Side-chain substitutions in an antibody Fv directed at a mycobacterial DUF5655 domain

The site on this DUF5655 domain-containing protein from Mycobacteriaceae poses a mixed chemical problem. Its strands and loops present aromatic and aliphatic side chains alongside glutamates and accessible backbone. A binder has to cover the nonpolar patches while finding partners for any polar groups it removes from water. All structures and binding outcomes described here are predictions, with no laboratory measurement behind them.

Target sequence: MTVVDDWQRTCSEFRIEEIWTGVFASGFGEVGDGRSFSFHTEQHRLVVDIYRPRLAGPVPHDEDVVARGSRHLFEIDVTDERSLAAAVRDVVSGLTR

Starting Fv: VH: QVQLVESGGVVVQPGGSLRLSCAASGFTLSRSQMHWVRQAPGKGLEWVSLITWLPSDKHYSDSVKGRFTISRDNSKNSLYLQMNSLRTEDTALYYCAKMSSSSSMRNPFDAWGQGTLVTVSS VL: QSVLTQPPSASGTPGQRVTISCSGSSANIGLFSVNWYQHLPGTAPKLLIYSNNKRPSGVPDRFSGSKSGTSASLAISGLQSEDEADYYCAAQDTTTPYVFGGGTKLTVL

Computed backbone of the complex, before any changes:
């Protein structure tokens, strides 16, 4: 069981589909309610976009963004998948309350 | 089977422009992190550029910043490198490469093309 | 000069063990996993070792990798003529998304 699988089982529909760790981290996944999200690092911040449900195509565009949030990378170990995934979940959770 | 095939490498004069293509098959390009890596004659591999799943999330080496643009056409499952203001030091064999996700392999390049040769000379 | 330092060449005879070093810094090998690529000129580079010491499917177990501090090593035991190639270490870096060693040309005699 991977860290990604463990997170999916805990939050029935939340999942990260792909994740690339590092200083230039990025990835994407599903919120769990029909909305998708993406994340990437930008300078010293983790940036998360939440997209509207039912995208017209396979890749979201700026017009699809319904929420955006970020947090400083200061206390996030972006080289560790579990730490990065937890930070992403926290930002997504804060944007979708 | 995953395949990457680069094309468009030709001889071009300094100051000129050239667009390289990388045709992908056996995986979904739009859901992948893709890179360009080059090898100058008699030299080693040098990282050039990347584009992530998010189309606006692009990065460049300092040696090409402002001159090269990476892009992707998901309908053609193809990656591109637009090269402007070419210099003799840009002469190299150019590879496209797919980076594996961390959940699989912690970010190595797990697929490469055979390269396309760009020669910048007068 | 390349960000990661490798010897420019190495050699051995069939059956010998050869080791290729890779020296980096706290900004790359000290923080990130090391990967190794085998490259036969005229062909696509091939992933040989990932996550410091793991082999992808199809890579013989005579290839092994290790990492200590800011340095890494590729070892090839039971050297064979088909191992003649260029070998590159690589890792992520804090300022450049991915960096390579200068490459080591391995000759099998």

Binder residues carry the prefix H: for the heavy chain or L: for the light chain, and target residues have none. Numbering runs sequentially along each chain and follows no antibody scheme. Each trial makes a substitution in the parent, the best design so far, and is compared with it.

In the starting model, CDR-H3 lies along the target from Glu18 to Thr21, while CDR-H1 reaches Glu17, Trp20, Ser26 and Phe28. CDR-H2 covers the strand surface around Ser38 and the loop bearing Val59 and Pro60. The light chain meets Thr21, Val23, Phe24 and Thr79.

Trial 1 introduces H:S103R in CDR-H3 and leaves predicted binding essentially unchanged. The serine only grazes Glu18, Ile19 and Glu81, whereas the arginine forms a salt bridge with Glu81, lies against Ile16 and Ile19, and hydrogen-bonds to the Ile16 backbone. Elsewhere, H:Trp53 gains a hydrogen bond to the Gly27 backbone but leaves Tyr51, and H:Gln33 loses its bond to Ser26. These losses, or the cost of desolvating the charges, may offset the additions. The parent is retained.

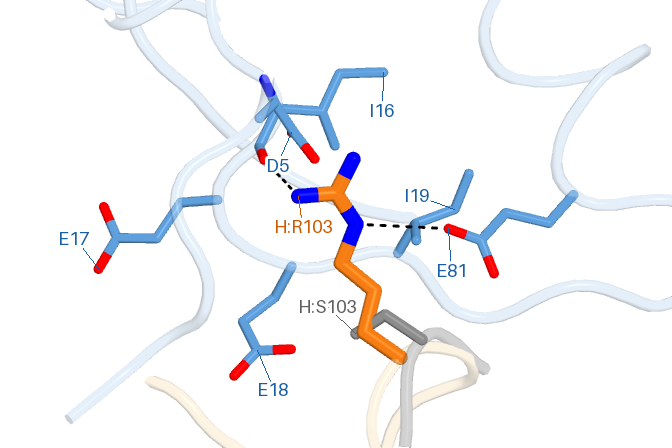
H:S103R near Ile16, Ile19 and Glu81, with the old side chain in gray, the new one in orange and target residues in blue. The close-ups each come from a single predicted structure, whose polar contacts are dashed; only those that persist from model to model count as bonds in the text.

With H:P108V in trial 2, the Fv is predicted to bind much more tightly. Neither proline nor valine at this CDR-H3 position makes sustained contact with the target. The difference appears nearby, where H:Arg106 now rests on Ile19 and Thr21 and hydrogen-bonds to the Ile19 backbone, while H:Ser102 gives up its main-chain bond to that residue. Removing the proline ring plausibly frees the loop to adopt a shape that brings the arginine into use. This variant becomes the parent.

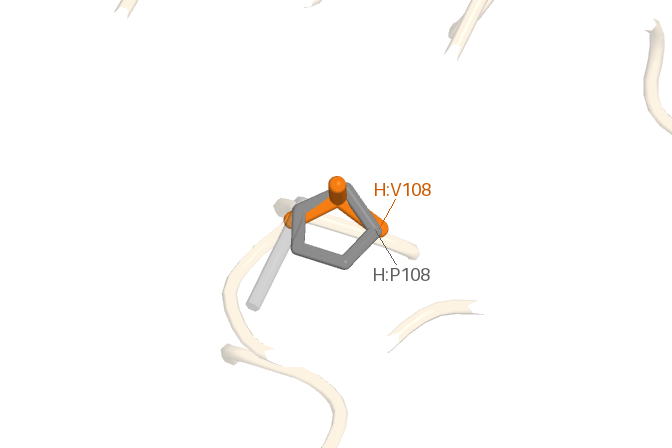
H:P108V, with no target residue close enough to be drawn.

Trial 3 tests L:F32I in CDR-L1, and the modelled interface deteriorates. Isoleucine contacts Thr79 just as phenylalanine does, but H:Arg106 loses both its packing and its hydrogen bond with Ile19, and the bond between H:Gln33 and Ser26 disappears. A β-branched side chain here may disturb the seating of the neighboring heavy chain. L:Phe32 stays.

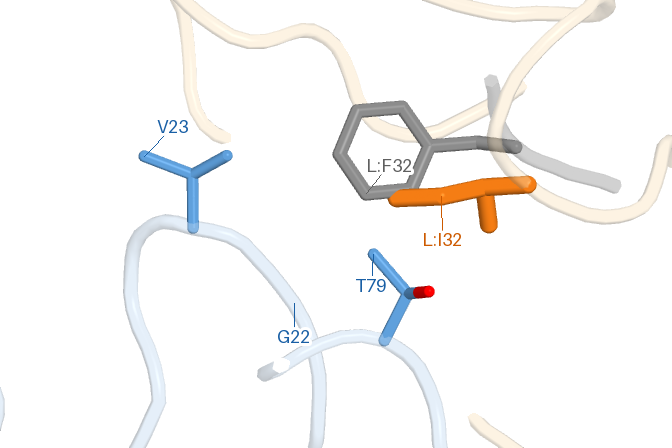
L:F32I beside Gly22, Val23 and Thr79.

The adjacent substitution L:L31S, in trial 4, is predicted to bind more weakly. Leucine leans on Thr79, whereas the small, polar serine has no lasting contact with the target, and H:Arg106 also stops packing against Ile19. This suggests that nonpolar bulk is useful next to Thr79. The leucine is kept.

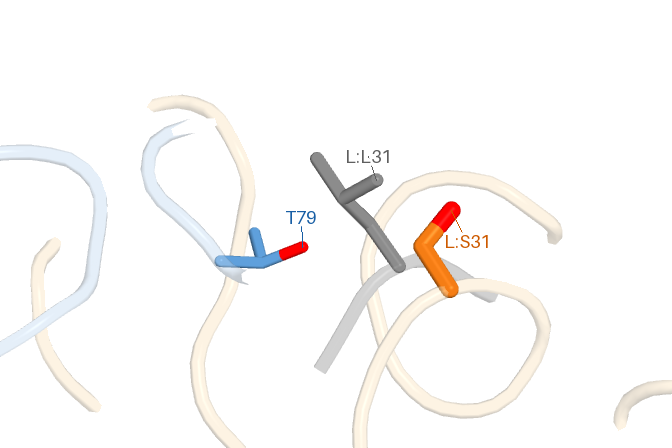
L:L31S beside Thr79.

In trial 5, L:D93N makes no appreciable difference to the modelled interface. The CDR-L3 aspartate merely brushes Phe24, and the asparagine is similarly marginal to Val23 and Phe24. The charge seems to matter little at so peripheral a position, and the substitution is not adopted.

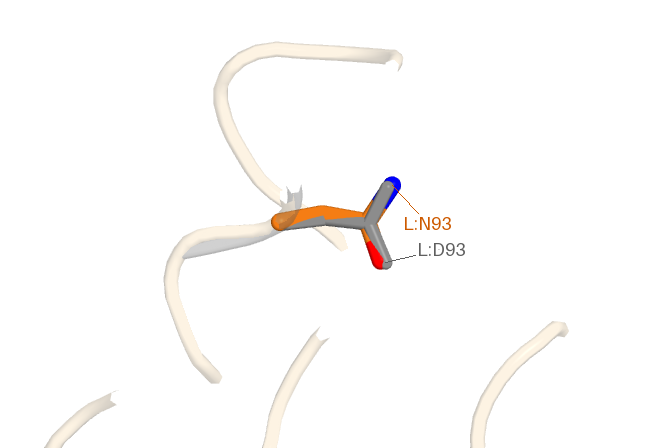
L:D93N, with no target residue near enough to appear.

Trial 6 makes the same exchange in CDR-H2, H:D57N, and the modelled interface improves. Both side chains sit against His40, and the only contact change is that H:Leu54 withdraws from that histidine, so the contacts do not explain the gain. One possibility is that a neutral amide is cheaper to bury than a carboxylate against this generally acidic target. H:Asn57 is carried forward alongside H:Val108.

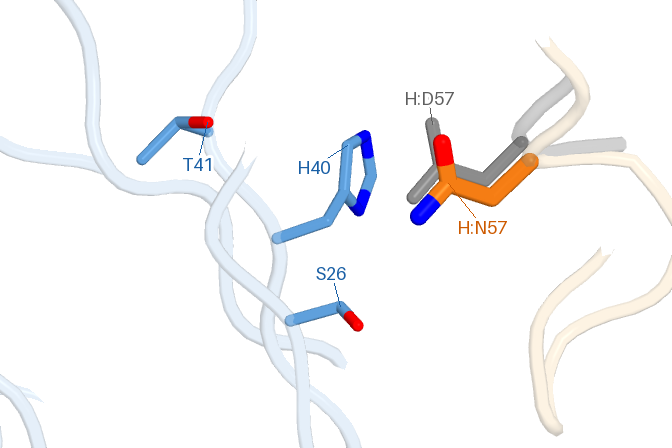
H:D57N with Ser26, His40 and Thr41.

The L:P97T variant of trial 7 is predicted to bind far more weakly. Threonine preserves the contact that the CDR-L3 proline makes with Phe24, yet H:Gln33 loses its bond to Ser26, H:Trp53 leaves Tyr51 and H:Asn57 leaves His40. Such dispersed losses suggest that the rigid proline helps set the orientation of the whole Fv, besides offering a nonpolar face to the aromatic ring. The parent stands.

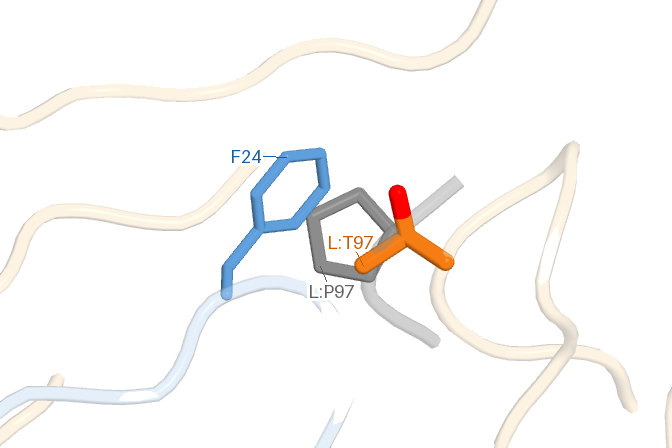
L:P97T against Phe24.

Trial 8, H:W53I, yields about the same predicted binding as the parent. The CDR-H2 tryptophan spans Phe28, Ser38, Tyr51 and Pro60. The smaller isoleucine keeps Phe28 and picks up Trp20 in place of the others. Hydrophobic contact with these aromatic rings can apparently compensate for the lost reach of the indole. With no advantage to isoleucine, the tryptophan remains.

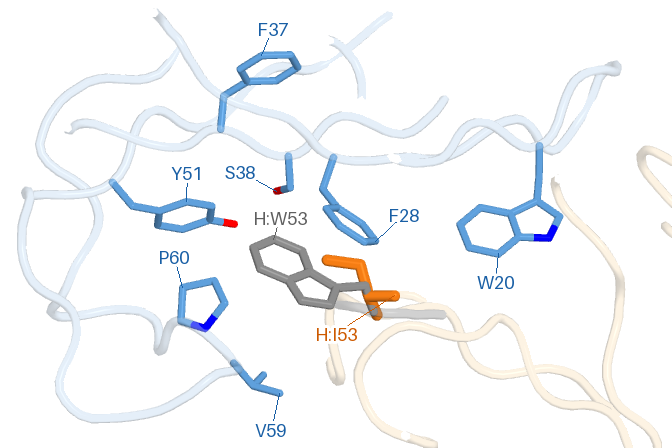
H:W53I among Trp20, Phe28, Ser38, Tyr51 and Pro60.

The modelled interface neither improves nor deteriorates with H:S101K in trial 9. The CDR-H3 serine hydrogen-bonds to Glu18 and touches Trp20, while lysine forms a salt bridge with Glu18 and loses Trp20. H:Trp53 gains contact with Leu55 and a bond to the Pro58 backbone. Against this, the hydrogen bonds from H:Met99 to Trp20 and from H:Gln33 to Ser26 are lost, as is the packing of H:Arg106 on Ile19. The gains and losses appear to cancel, and the serine is retained.

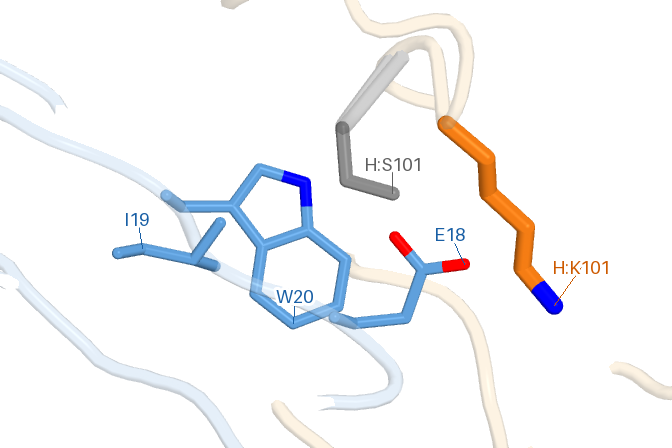
H:S101K beside Glu18, Ile19 and Trp20.

Trial 10 examines L:L31F, for which predicted binding is level with the parent. Phenylalanine covers Thr79 as leucine does, and no other contact changes. Together with the serine result, this suggests that a sizeable hydrophobic side chain suffices and that aromaticity adds nothing. L:Leu31 stays in place.

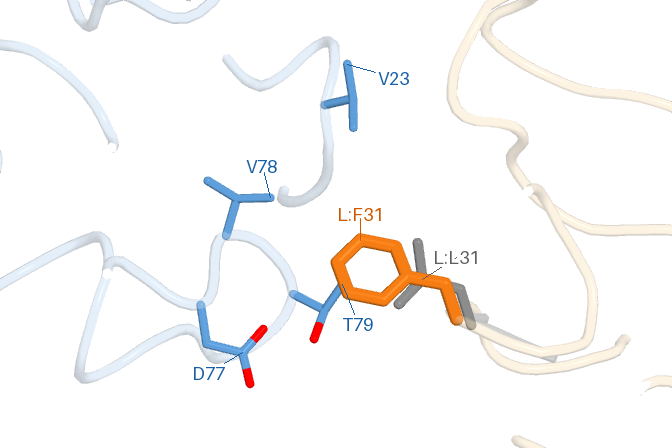
L:L31F near Val23, Asp77, Val78 and Thr79.

With H:N57T in trial 11, the modelled interface deteriorates. Threonine only skims His40, on which asparagine rests, and the backbone hydrogen bond between H:Ser100 and Trp20 is lost. Since threonine is also uncharged, neutrality alone seems insufficient, and the reach and shape of asparagine probably matter too. The asparagine is kept.

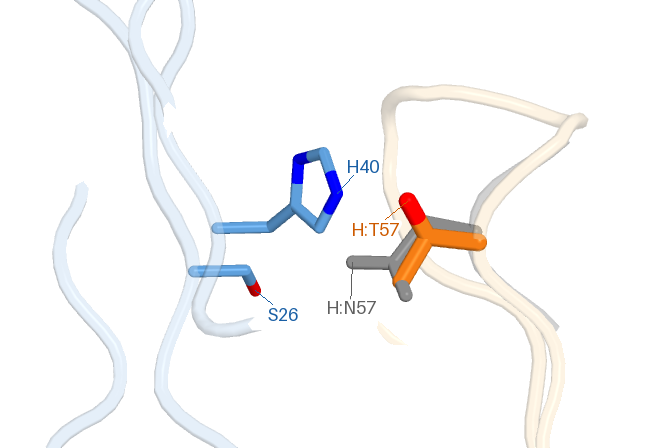
H:N57T with Ser26 and His40.

Trial 12 places H:S32K in CDR-H1, with no clear effect on predicted binding. Serine makes only glancing contact with Trp20, whereas lysine extends to a salt bridge with Glu18. The ion pair may do little more than repay the cost of ordering and desolvating a flexible side chain. The parent is unchanged.

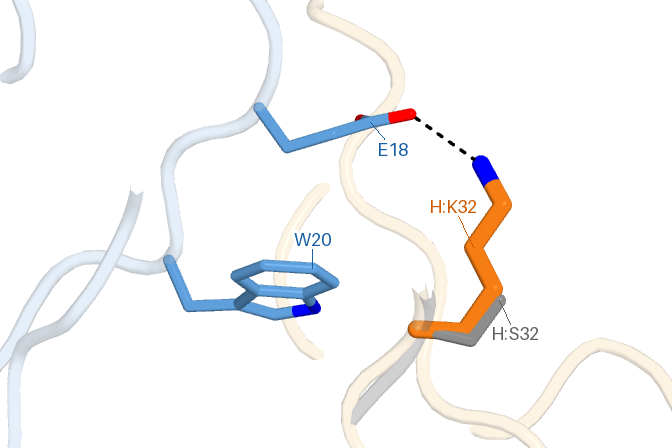
H:S32K near Glu18 and Trp20.

In trial 13, the H:L54P variant is predicted to bind more tightly. In the parent, this CDR-H2 leucine is only loosely associated with Ser38, Asp49 and Tyr51. Proline settles against Ser38, and the neighboring H:Trp53 gains a hydrogen bond to the Pro58 backbone. Next to the existing H:Pro55, the new ring may hold the loop in a shape that suits this surface. H:Pro54 joins H:Asn57 and H:Val108 in the new parent.

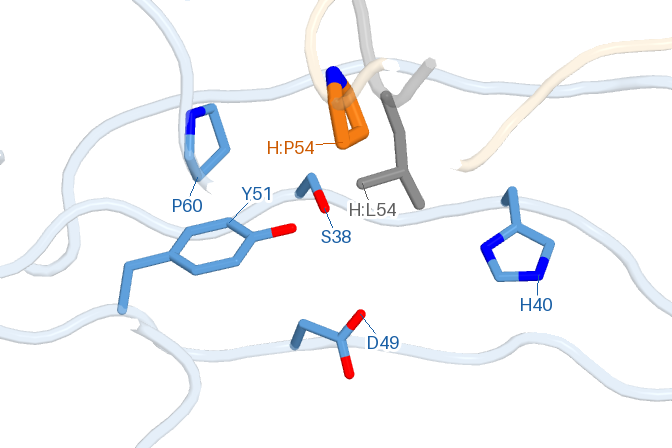
H:L54P among Ser38, His40, Asp49, Tyr51 and Pro60.

The modelled interface deteriorates sharply with L:P97R in trial 14. The proline's packing on Phe24 gives way to faint contact with Val23 and Phe24. H:Trp47 and H:Leu50 now meet Phe24, and L:Phe32 meets Val23, but H:Met99 no longer packs against Trp20, H:Arg106 loses its packing on Ile19, and H:Gln33 loses its bond to Ser26. A long cation is probably ill suited to this nonpolar patch, and, as with threonine, the wider losses suggest a shift in the Fv's seating. The proline is retained.

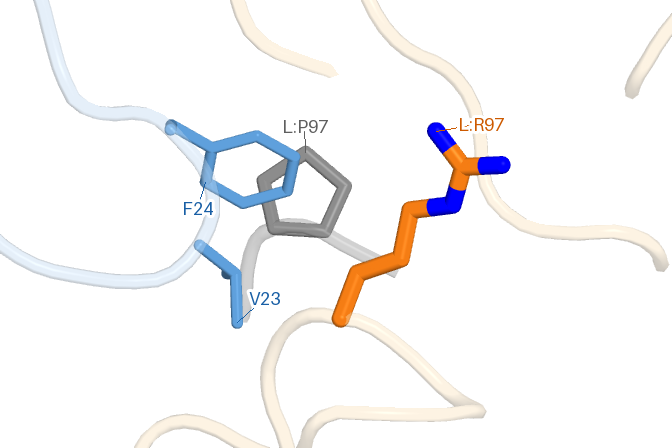
L:P97R beside Val23 and Phe24.

Trial 15 introduces L:F32L, and predicted binding holds steady. Leucine exchanges the phenylalanine's packing on Thr79 for slight contact with Gly22, Val23 and Thr79. Isoleucine kept that packing yet fared worse in an earlier parent, so side-chain shape seems more important here than the Thr79 contact itself. L:Phe32 remains.

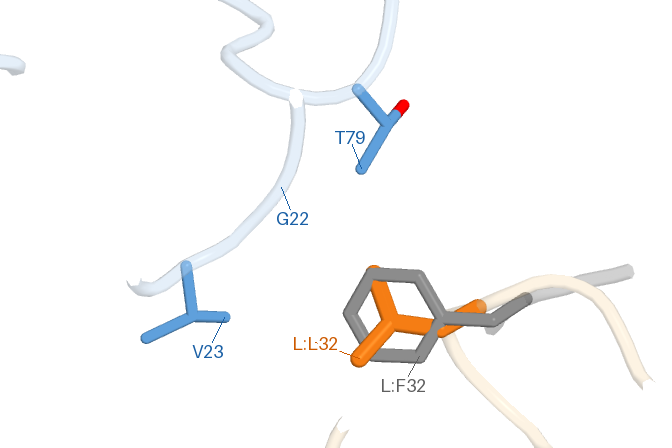
L:F32L beside Gly22, Val23 and Thr79.

The best design overall is the product of trial 13, carrying H:L54P/D57N/P108V and an unaltered light chain. It is predicted to bind much more tightly than the starting Fv, and its interface is modelled with confidence.

Final Fv: VH: QVQLVESGGVVVQPGGSLRLSCAASGFTLSRSQMHWVRQAPGKGLEWVSLITWPPSNKHYSDSVKGRFTISRDNSKNSLYLQMNSLRTEDTALYYCAKMSSSSSMRNVFDAWGQGTLVTVSS VL: QSVLTQPPSASGTPGQRVTISCSGSSANIGLFSVNWYQHLPGTAPKLLIYSNNKRPSGVPDRFSGSKSGTSASLAISGLQSEDEADYYCAAQDTTTPYVFGGGTKLTVL

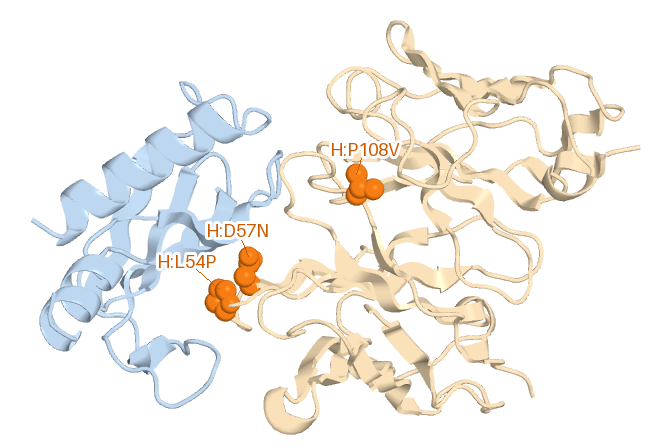
The final complex, with the target in pale blue, the binder in pale orange and side chains that differ from the start as orange spheres.

The predictions favor a binder whose CDR-H3 follows the target from Glu18 to Thr21. In the final model, H:Met99 and H:Ser100 make backbone hydrogen bonds with Trp20, H:Ser101 bonds to Glu18, and H:Asn107 and L:Gln92 bond to Thr21. H:Arg106 engages Ile19 and pairs with Glu81, apparently helped by valine instead of proline at H:108. From CDR-H1, H:Arg31 pairs with Glu17 and H:Gln33 bonds to Ser26. These positions are not varied, apart from H:101 and H:108, so their individual contributions remain untested.

In CDR-H2, the models favor a hydrophobic residue at H:53 over Phe28, proline at H:54 against Ser38, and asparagine at H:57 against His40. The light chain does best with proline at L:97 against Phe24, leucine or phenylalanine at L:31 beside Thr79, and either of those at L:32. The substitutions to avoid are threonine or arginine at L:97, serine at L:31, isoleucine at L:32 and threonine at H:57. Extra salt bridges to Glu18 or Glu81 from H:32, H:101 or H:103 bring no predicted benefit, and the gains instead appear to come from loop shape and a neutral, well-fitting partner for His40.